User: The target is an acyl-CoA thioesterase from Myxococcota.

Target sequence: MFRYQRQVRFQEVDAAGLMFFPNFLVVCHEAMEDFFGELSGGYAGLIRGRGLGLPCVALESQFIAPLRHGDTFEVELSVSKLGSRSLQLSYRFVRGAELCATVHQTVVLTDLQRVVSAPMPEDVRELCARHLSPVGGAD

Starting nanobody, numbered sequentially: QLQLVESGGGLVQAGGSMRLSCAASGTISLYIMGWHRQAPGKQRELVAKIFGTFINYDDSVKGRFTISRDNTKNTVYLQMNSLKVEDTAVYYCAALHYEEDEWGYWGQGTQVTVSS

The predicted pose of the binder on its target:
Amino acid sequence: MFRYQRQVRFQEVDAAGLMFFPNFLVVCHEAMEDFFGELSGGYAGLIRGRGLGLPCVALESQFIAPLRHGDTFEVELSVSKLGSRSLQLSYRFVRGAELCATVHQTVVLTDLQRVVSAPMPEDVRELCARHLSPVGGAD
Amino acid sequence: QLQLVESGGGLVQAGGSMRLSCAASGTISLYIMGWHRQAPGKQRELVAKIFGTFINYDDSVKGRFTISRDNTKNTVYLQMNSLKVEDTAVYYCAALHYEEDEWGYWGQGTQVTVSS
Repeated sequence: MFRYQRQVRFQEVDAAGLMFFPNFLVVCHEAMEDFFGELSGGYAGLIRGRGLGLPCVALESQFIAPLRHGDTFEVELSVSKLGSRSLQLSYRFVRGAELCATVHQTVVLTDLQRVVSAPMPEDVRELCARHLSPVGGAD
Repeated sequence: QLQLVESGGGLVQAGGSMRLSCAASGTISLYIMGWHRQAPGKQRELVAKIFGTFINYDDSVKGRFTISRDNTKNTVYLQMNSLKVEDTAVYYCAALHYEEDEWGYWGQGTQVTVSS
């Protein structure tokens, strides 16, 4: 499980002071970019150096409790399914012991020039395998 | 399991326009969607494909053809402008599941005939 900690910022909240729902997805992307930071060249190296992208083909979310301006929270990122050409990623937004949101995402490893799915490179597969979670494997 | 049905083909004069549609029986977001064509006596060739926001065209159709999709209708389109006689072919809609490396689903095809 990979952990990404930060605070809710002023620009991320609505008029009621609650994190506006699209910003949960922006935070998921931040967590995913940091997760791939272990790769040589990081996430940018995948895109620019290797021509491999991770387009999202499916997304499911549940908003359980609000995150408020100034809250400190953690995103728990795990791999719920490791496919030959795709990944399912599970994001859990937690404030202390309280689960505030879940996001389940399917991304496809894609050769961006040829516009085809690509086999998972060994380094990406090894990183993802270290973060496989049995709970996320149910879907 | 995924079924594809093309429509919109027919006869058109050179320089004209035509729009093909491909209706899918299920969610197309899981697939690379493509248009292929087969001219008489020739091999089937990829014309255009779309996956998410990424699009690729065969060089022979760049600037003249536009692939697009409507996920709410599970439909893929091919807008064909500035048609040439050499565009005459049977046009096939195809789907490639993102986990696969071969086109697994094909429509029956629609004839496009470009007259001079």

Reply: All structures and binding effects here come from computation rather than measurement.

User: What do I55Q and Y98V do to the nanobody?

Reply: Ile55 in CDR2 grazes target Val115, while Tyr98 in CDR3 rests against target Val57, Ser86 and Val108. Predicted binding is improved, making this the baseline. Val98 keeps the Val108 contact and a backbone hydrogen bond to target Ser117. Its smaller size may help binder Glu99, which gains contacts with target Gly83 and Ser84, though neither change is tested alone.

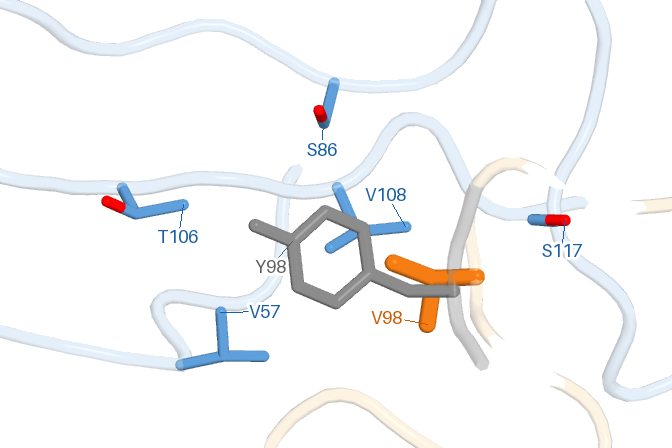
Y98V near target Val57, Ser86 and Val108, with the old side chain gray, the new one orange and target residues blue. In every panel, a dashed line is a polar contact in that particular model; the text counts only contacts that most of the models share.

User: What about F51L and Q55T in CDR2?

Reply: Phe51 contacts target Val57, Val108 and Thr110, and Gln55 brushes target Val115. The modelled interaction gets stronger, and both changes carry forward. Leu51 keeps both valines but loses Thr110, Thr55 stays peripheral, and binder Leu30 now meets target Thr106. The pair may let the nanobody settle better against these strands.

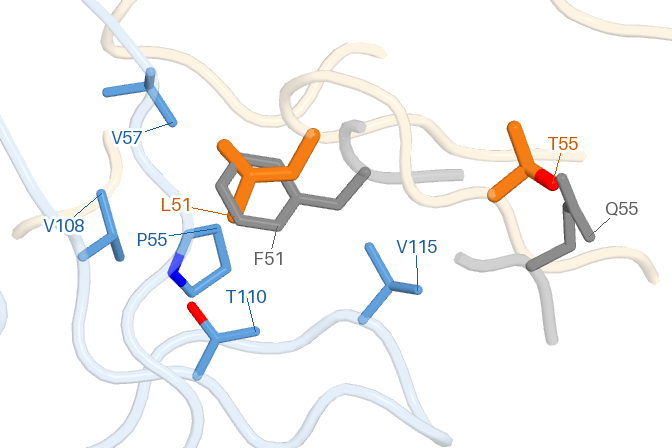
F51L and Q55T with target Val57, Val108, Thr110 and Val115.

User: And L51W, E99Q and D101Y?

Reply: Leu51 touches those two valines. In CDR3, Glu99 lies along target Gly83 to Arg85 and hydrogen-bonds to Ser84, Arg85 and Ser86, while Asp101 forms a salt bridge with target Arg85. Predicted binding is sharply reduced, with no reliable binding geometry. Removing two negative charges near arginine could be responsible, as could the bulky tryptophan.

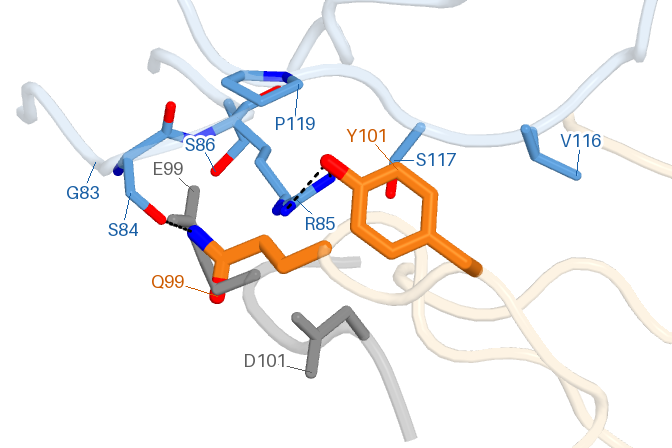
E99Q and D101Y beside target Gly83 to Ser86.

User: How does F54L with L96K fare?

Reply: Phe54 in CDR2 sits against target Pro55, Leu112 and Val115; Leu96 in CDR3 has no steady partner. Predicted binding is essentially unchanged, so the baseline stays. Leu54 loses Leu112, binder Leu51 leaves target Val57, and binder Asn56 loses a hydrogen bond, suggesting that these contacts are dispensable.

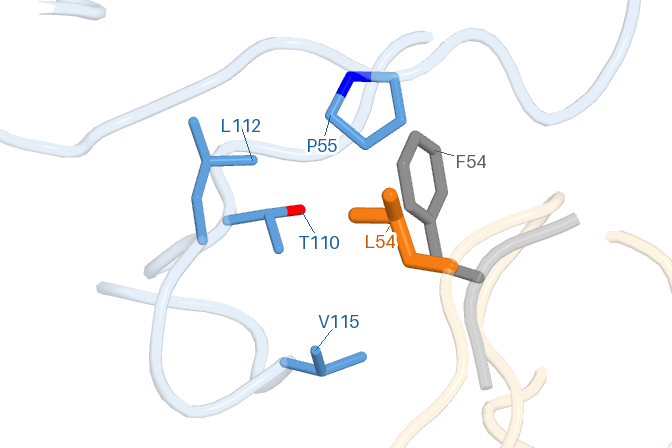
F54L among target Pro55, Leu112 and Val115.

User: What happens with T55E, E99M and D101S?

Reply: Thr55 skims target Val115, Glu99 grips the target's Ser84 loop, and Asp101 pairs with target Arg85. The modelled interface deteriorates severely, leaving no trustworthy pose. Methionine cannot reproduce glutamate's hydrogen bonds, a plausible cause, although the other changes may contribute.

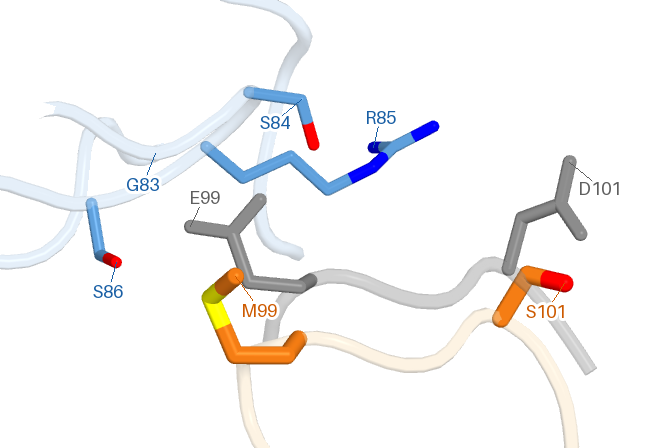
E99M and D101S beside target Gly83 to Ser86.

User: What about N56Y and E100D?

Reply: Asn56 in CDR2 hydrogen-bonds to the backbone of target Gln113, and Glu100 in CDR3 grazes target Arg85 and Ser117. The modelled interaction is about as strong, and neither change is kept. Tyr56 leans on target Arg114 and Val115, perhaps offsetting the lost bond, while Asp100 remains marginal.

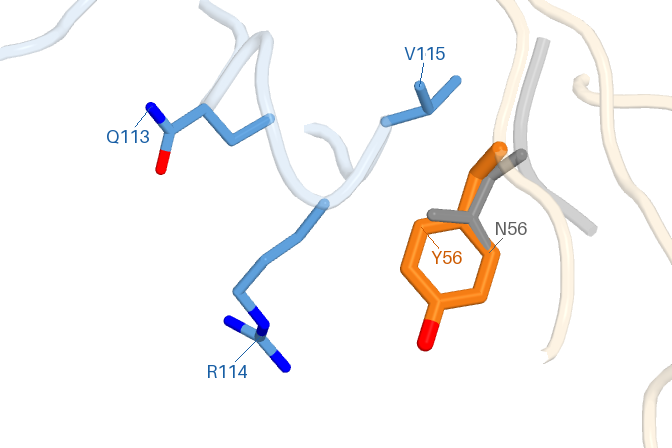
N56Y beside target Gln113, Arg114 and Val115.

User: And S29W with E99T?

Reply: Ser29 in CDR1 lightly touches target Val57 and Ala58, while Glu99 bonds to target Ser84 through Ser86. The modelled interaction gets much weaker, and the nanobody's placement is uncertain. Threonine may be too short and lacks the charge, or tryptophan may crowd the edge.

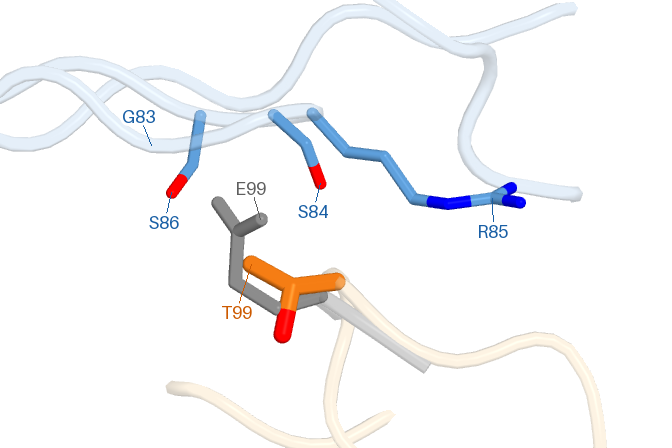
E99T, laid onto the baseline pose, near target Gly83 to Ser86.

User: What do F54V and E99K do?

Reply: Phe54 covers target Pro55, Leu112 and Val115, and Glu99 lies against target Arg85. This design greatly reduces predicted binding and yields no dependable pose. Lysine could be repelled by that arginine, and valine offers less hydrophobic reach.

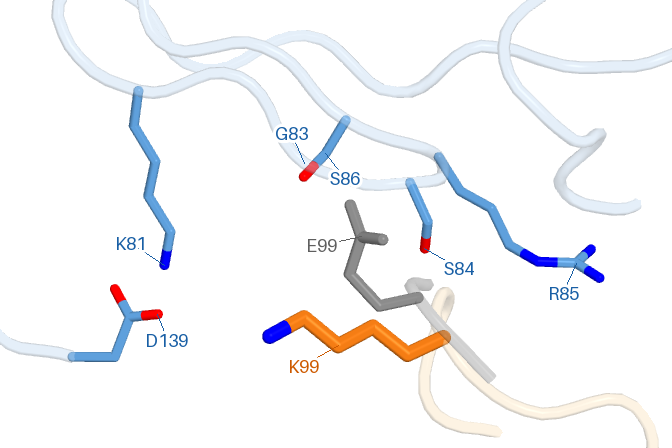
E99K near target Lys81, Ser84, Arg85 and Ser86.

User: How about L30F, V98N and E99Y?

Reply: Leu30 in CDR1 meets target Thr106, Val98 meets target Val108, and Glu99 holds the target's Ser84 loop. The modelled interface deteriorates badly, so new contacts cannot be assigned. Losing the carboxylate and placing polar asparagine at a hydrophobic contact are both possible causes.

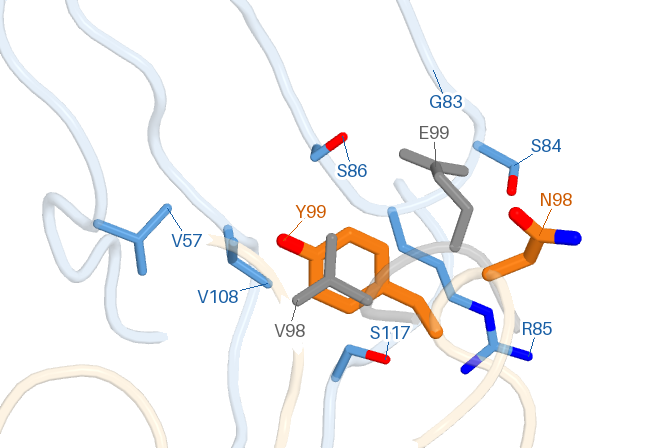
E99Y and V98N, laid onto the baseline pose, near target Ser84, Arg85 and Val108.

User: What about G52A, F54L and N56F in CDR2?

Reply: Gly52 grazes target Val57, Phe54 covers target Pro55, Leu112 and Val115, and Asn56 contacts target Gln113 and Val115. The modelled interface improves, and this design becomes the baseline. Ala52 brushes target Pro55 to Val57, Leu54 keeps Pro55 and Val115, and Phe56 rests on Val115 without the Gln113 bond. Binder Leu51 loses target Val57 and Val108. These contacts do not readily explain the gain.

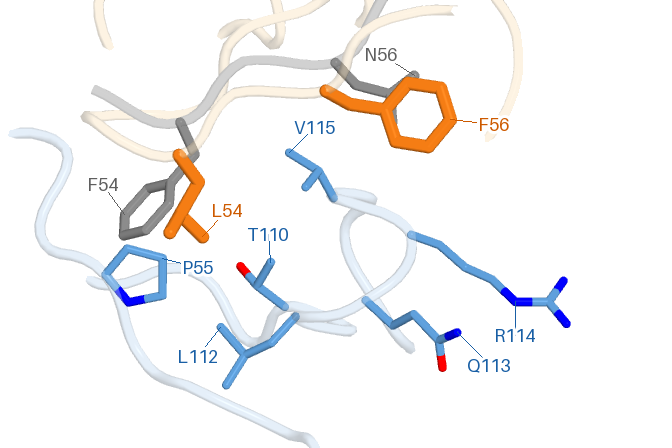
F54L and N56F with target Pro55, Leu112, Gln113 and Val115.

User: And T53G with F56Y?

Reply: Thr53 in CDR2 makes no lasting contact, and Phe56 rests on target Val115. Predicted binding is effectively unchanged, as is the baseline. Gly53 stays free and Tyr56 keeps Val115, so the hydroxyl seems to add little.

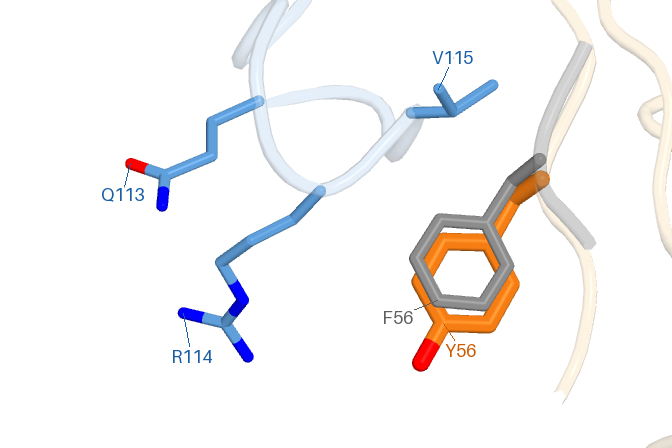
F56Y beside target Gln113, Arg114 and Val115.

User: What follows from I32F and E99D?

Reply: Ile32 in CDR1 skims target Val115 to Ser117, while Glu99 nestles against target Gly83 to Arg85. The modelled interaction gets weaker. Asp99 keeps the hydrogen bonds but loses that close fit, probably because it is shorter. Phe32 makes fuller contact and binder Leu51 regains its valines, but binder Lys49 loses its bond to target Arg114, and Leu54 leaves target Val115.

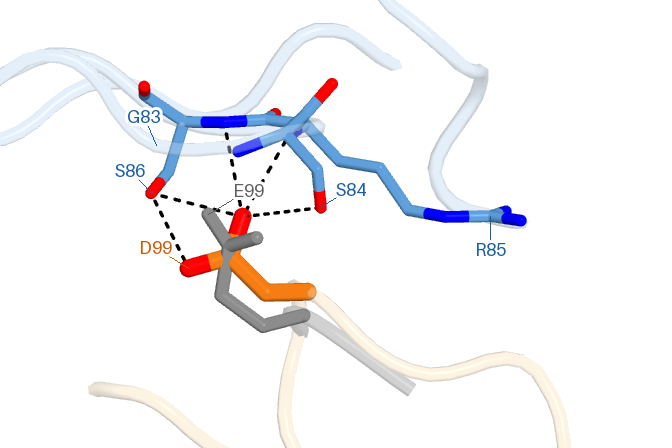
E99D beside target Gly83 to Ser86.

User: What if E99D comes with E100D?

Reply: Glu99 fits the same loop, and Glu100 only brushes target Arg85 and Ser117. Predicted binding is reduced. Asp99 again bonds without packing, while Asp100 stays peripheral. Since E100D is tolerated alongside N56Y, shortening residue 99 is the likelier cause.

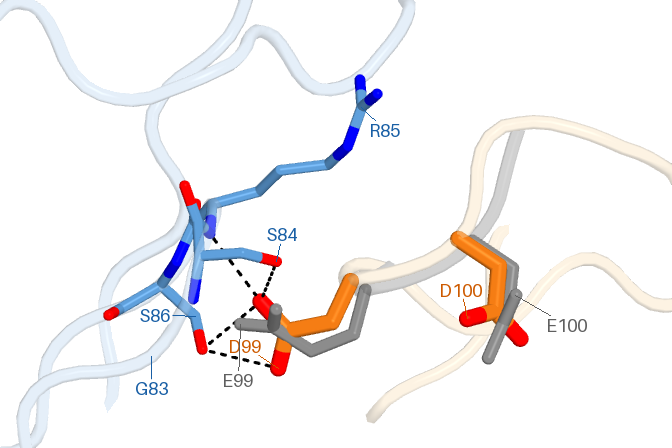
E99D and E100D near target Gly83 to Ser86.

User: How do S29G and F56Y fare?

Reply: Ser29 grazes target Val57 and Ala58, and Phe56 contacts target Val115. The modelled interaction holds roughly steady, so the baseline remains. Gly29 still brushes Val57 and Tyr56 retains Val115, suggesting that neither hydroxyl matters much.

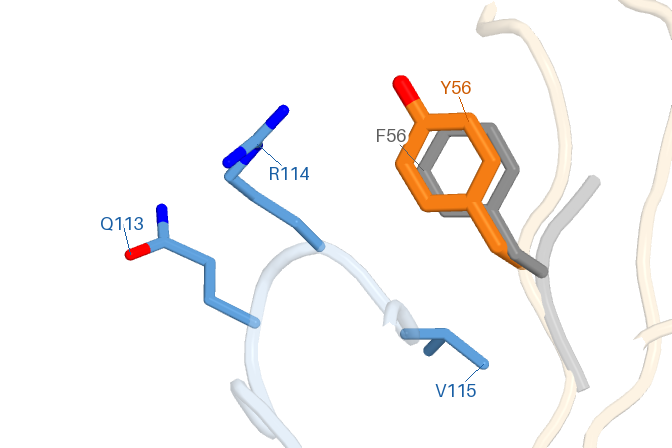
F56Y near target Gln113 to Val115.

User: And S29W with E99Y?

Reply: Ser29 sits at the edge by target Val57, while Glu99 bonds to target Ser84 through Ser86. Predicted binding falls steeply, with no credible pose. An aromatic ring probably cannot replace the carboxylate, although tryptophan's share is unresolved.

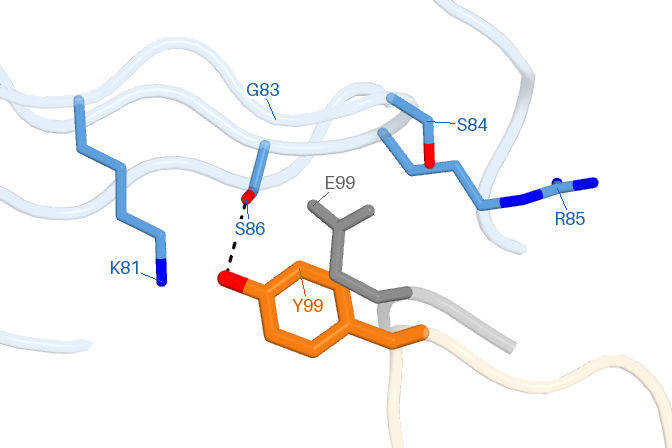
E99Y near target Lys81 and Gly83 to Ser86.

User: What about F56M and V98I?

Reply: Phe56 touches target Val115, and Val98 contacts target Val108 and Ser117. Predicted binding is about the same, and neither change is adopted. Ile98 preserves both contacts, Met56 spans target Arg114 and Val115, and binder Leu51 reaches target Val116. Both changed positions appear to accept other hydrophobic side chains.

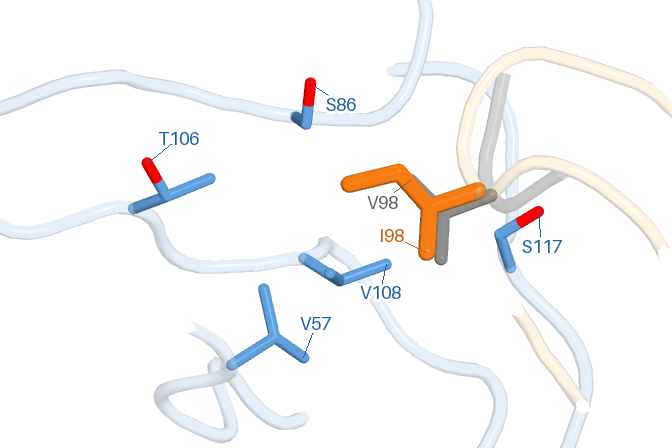
V98I near target Val57, Val108 and Ser117.

User: Which design is best overall, and what does this target want?

Reply: The best carries F51L, G52A, F54L, I55T, N56F and Y98V. Its predicted binding is greatly improved over the start, with moderate confidence in the interface.

Its sequence: QLQLVESGGGLVQAGGSMRLSCAASGTISLYIMGWHRQAPGKQRELVAKILATLTFYDDSVKGRFTISRDNTKNTVYLQMNSLKVEDTAVYYCAALHVEEDEWGYWGQGTQVTVSS

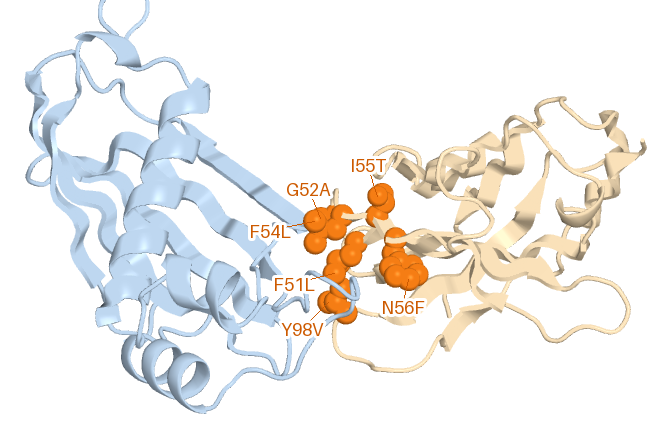
The whole complex, with the target pale blue, the binder pale orange and side chains that differ from the start as orange spheres.

The predictions favor glutamate at binder position 99, apparently for both reach and hydrogen bonding to the target's Ser84 to Ser86 backbone and serine hydroxyls. Nearby, binder Asp101 pairs with target Arg85, and valine or isoleucine at 98 suits target Val108 while its backbone bonds to target Ser117.

In CDR2, they favor hydrophobic contacts: Leu51 on target Thr110, Leu54 on target Pro55 and Val115, and phenylalanine, tyrosine or methionine at 56 on Val115. Binder Lys49 adds hydrogen bonds to the backbone of target Arg114 and Val115.

The main thing to avoid is replacing Glu99. Although it is never changed alone, predicted binding is reduced in both designs with aspartate and greatly reduced in every design without an acid there.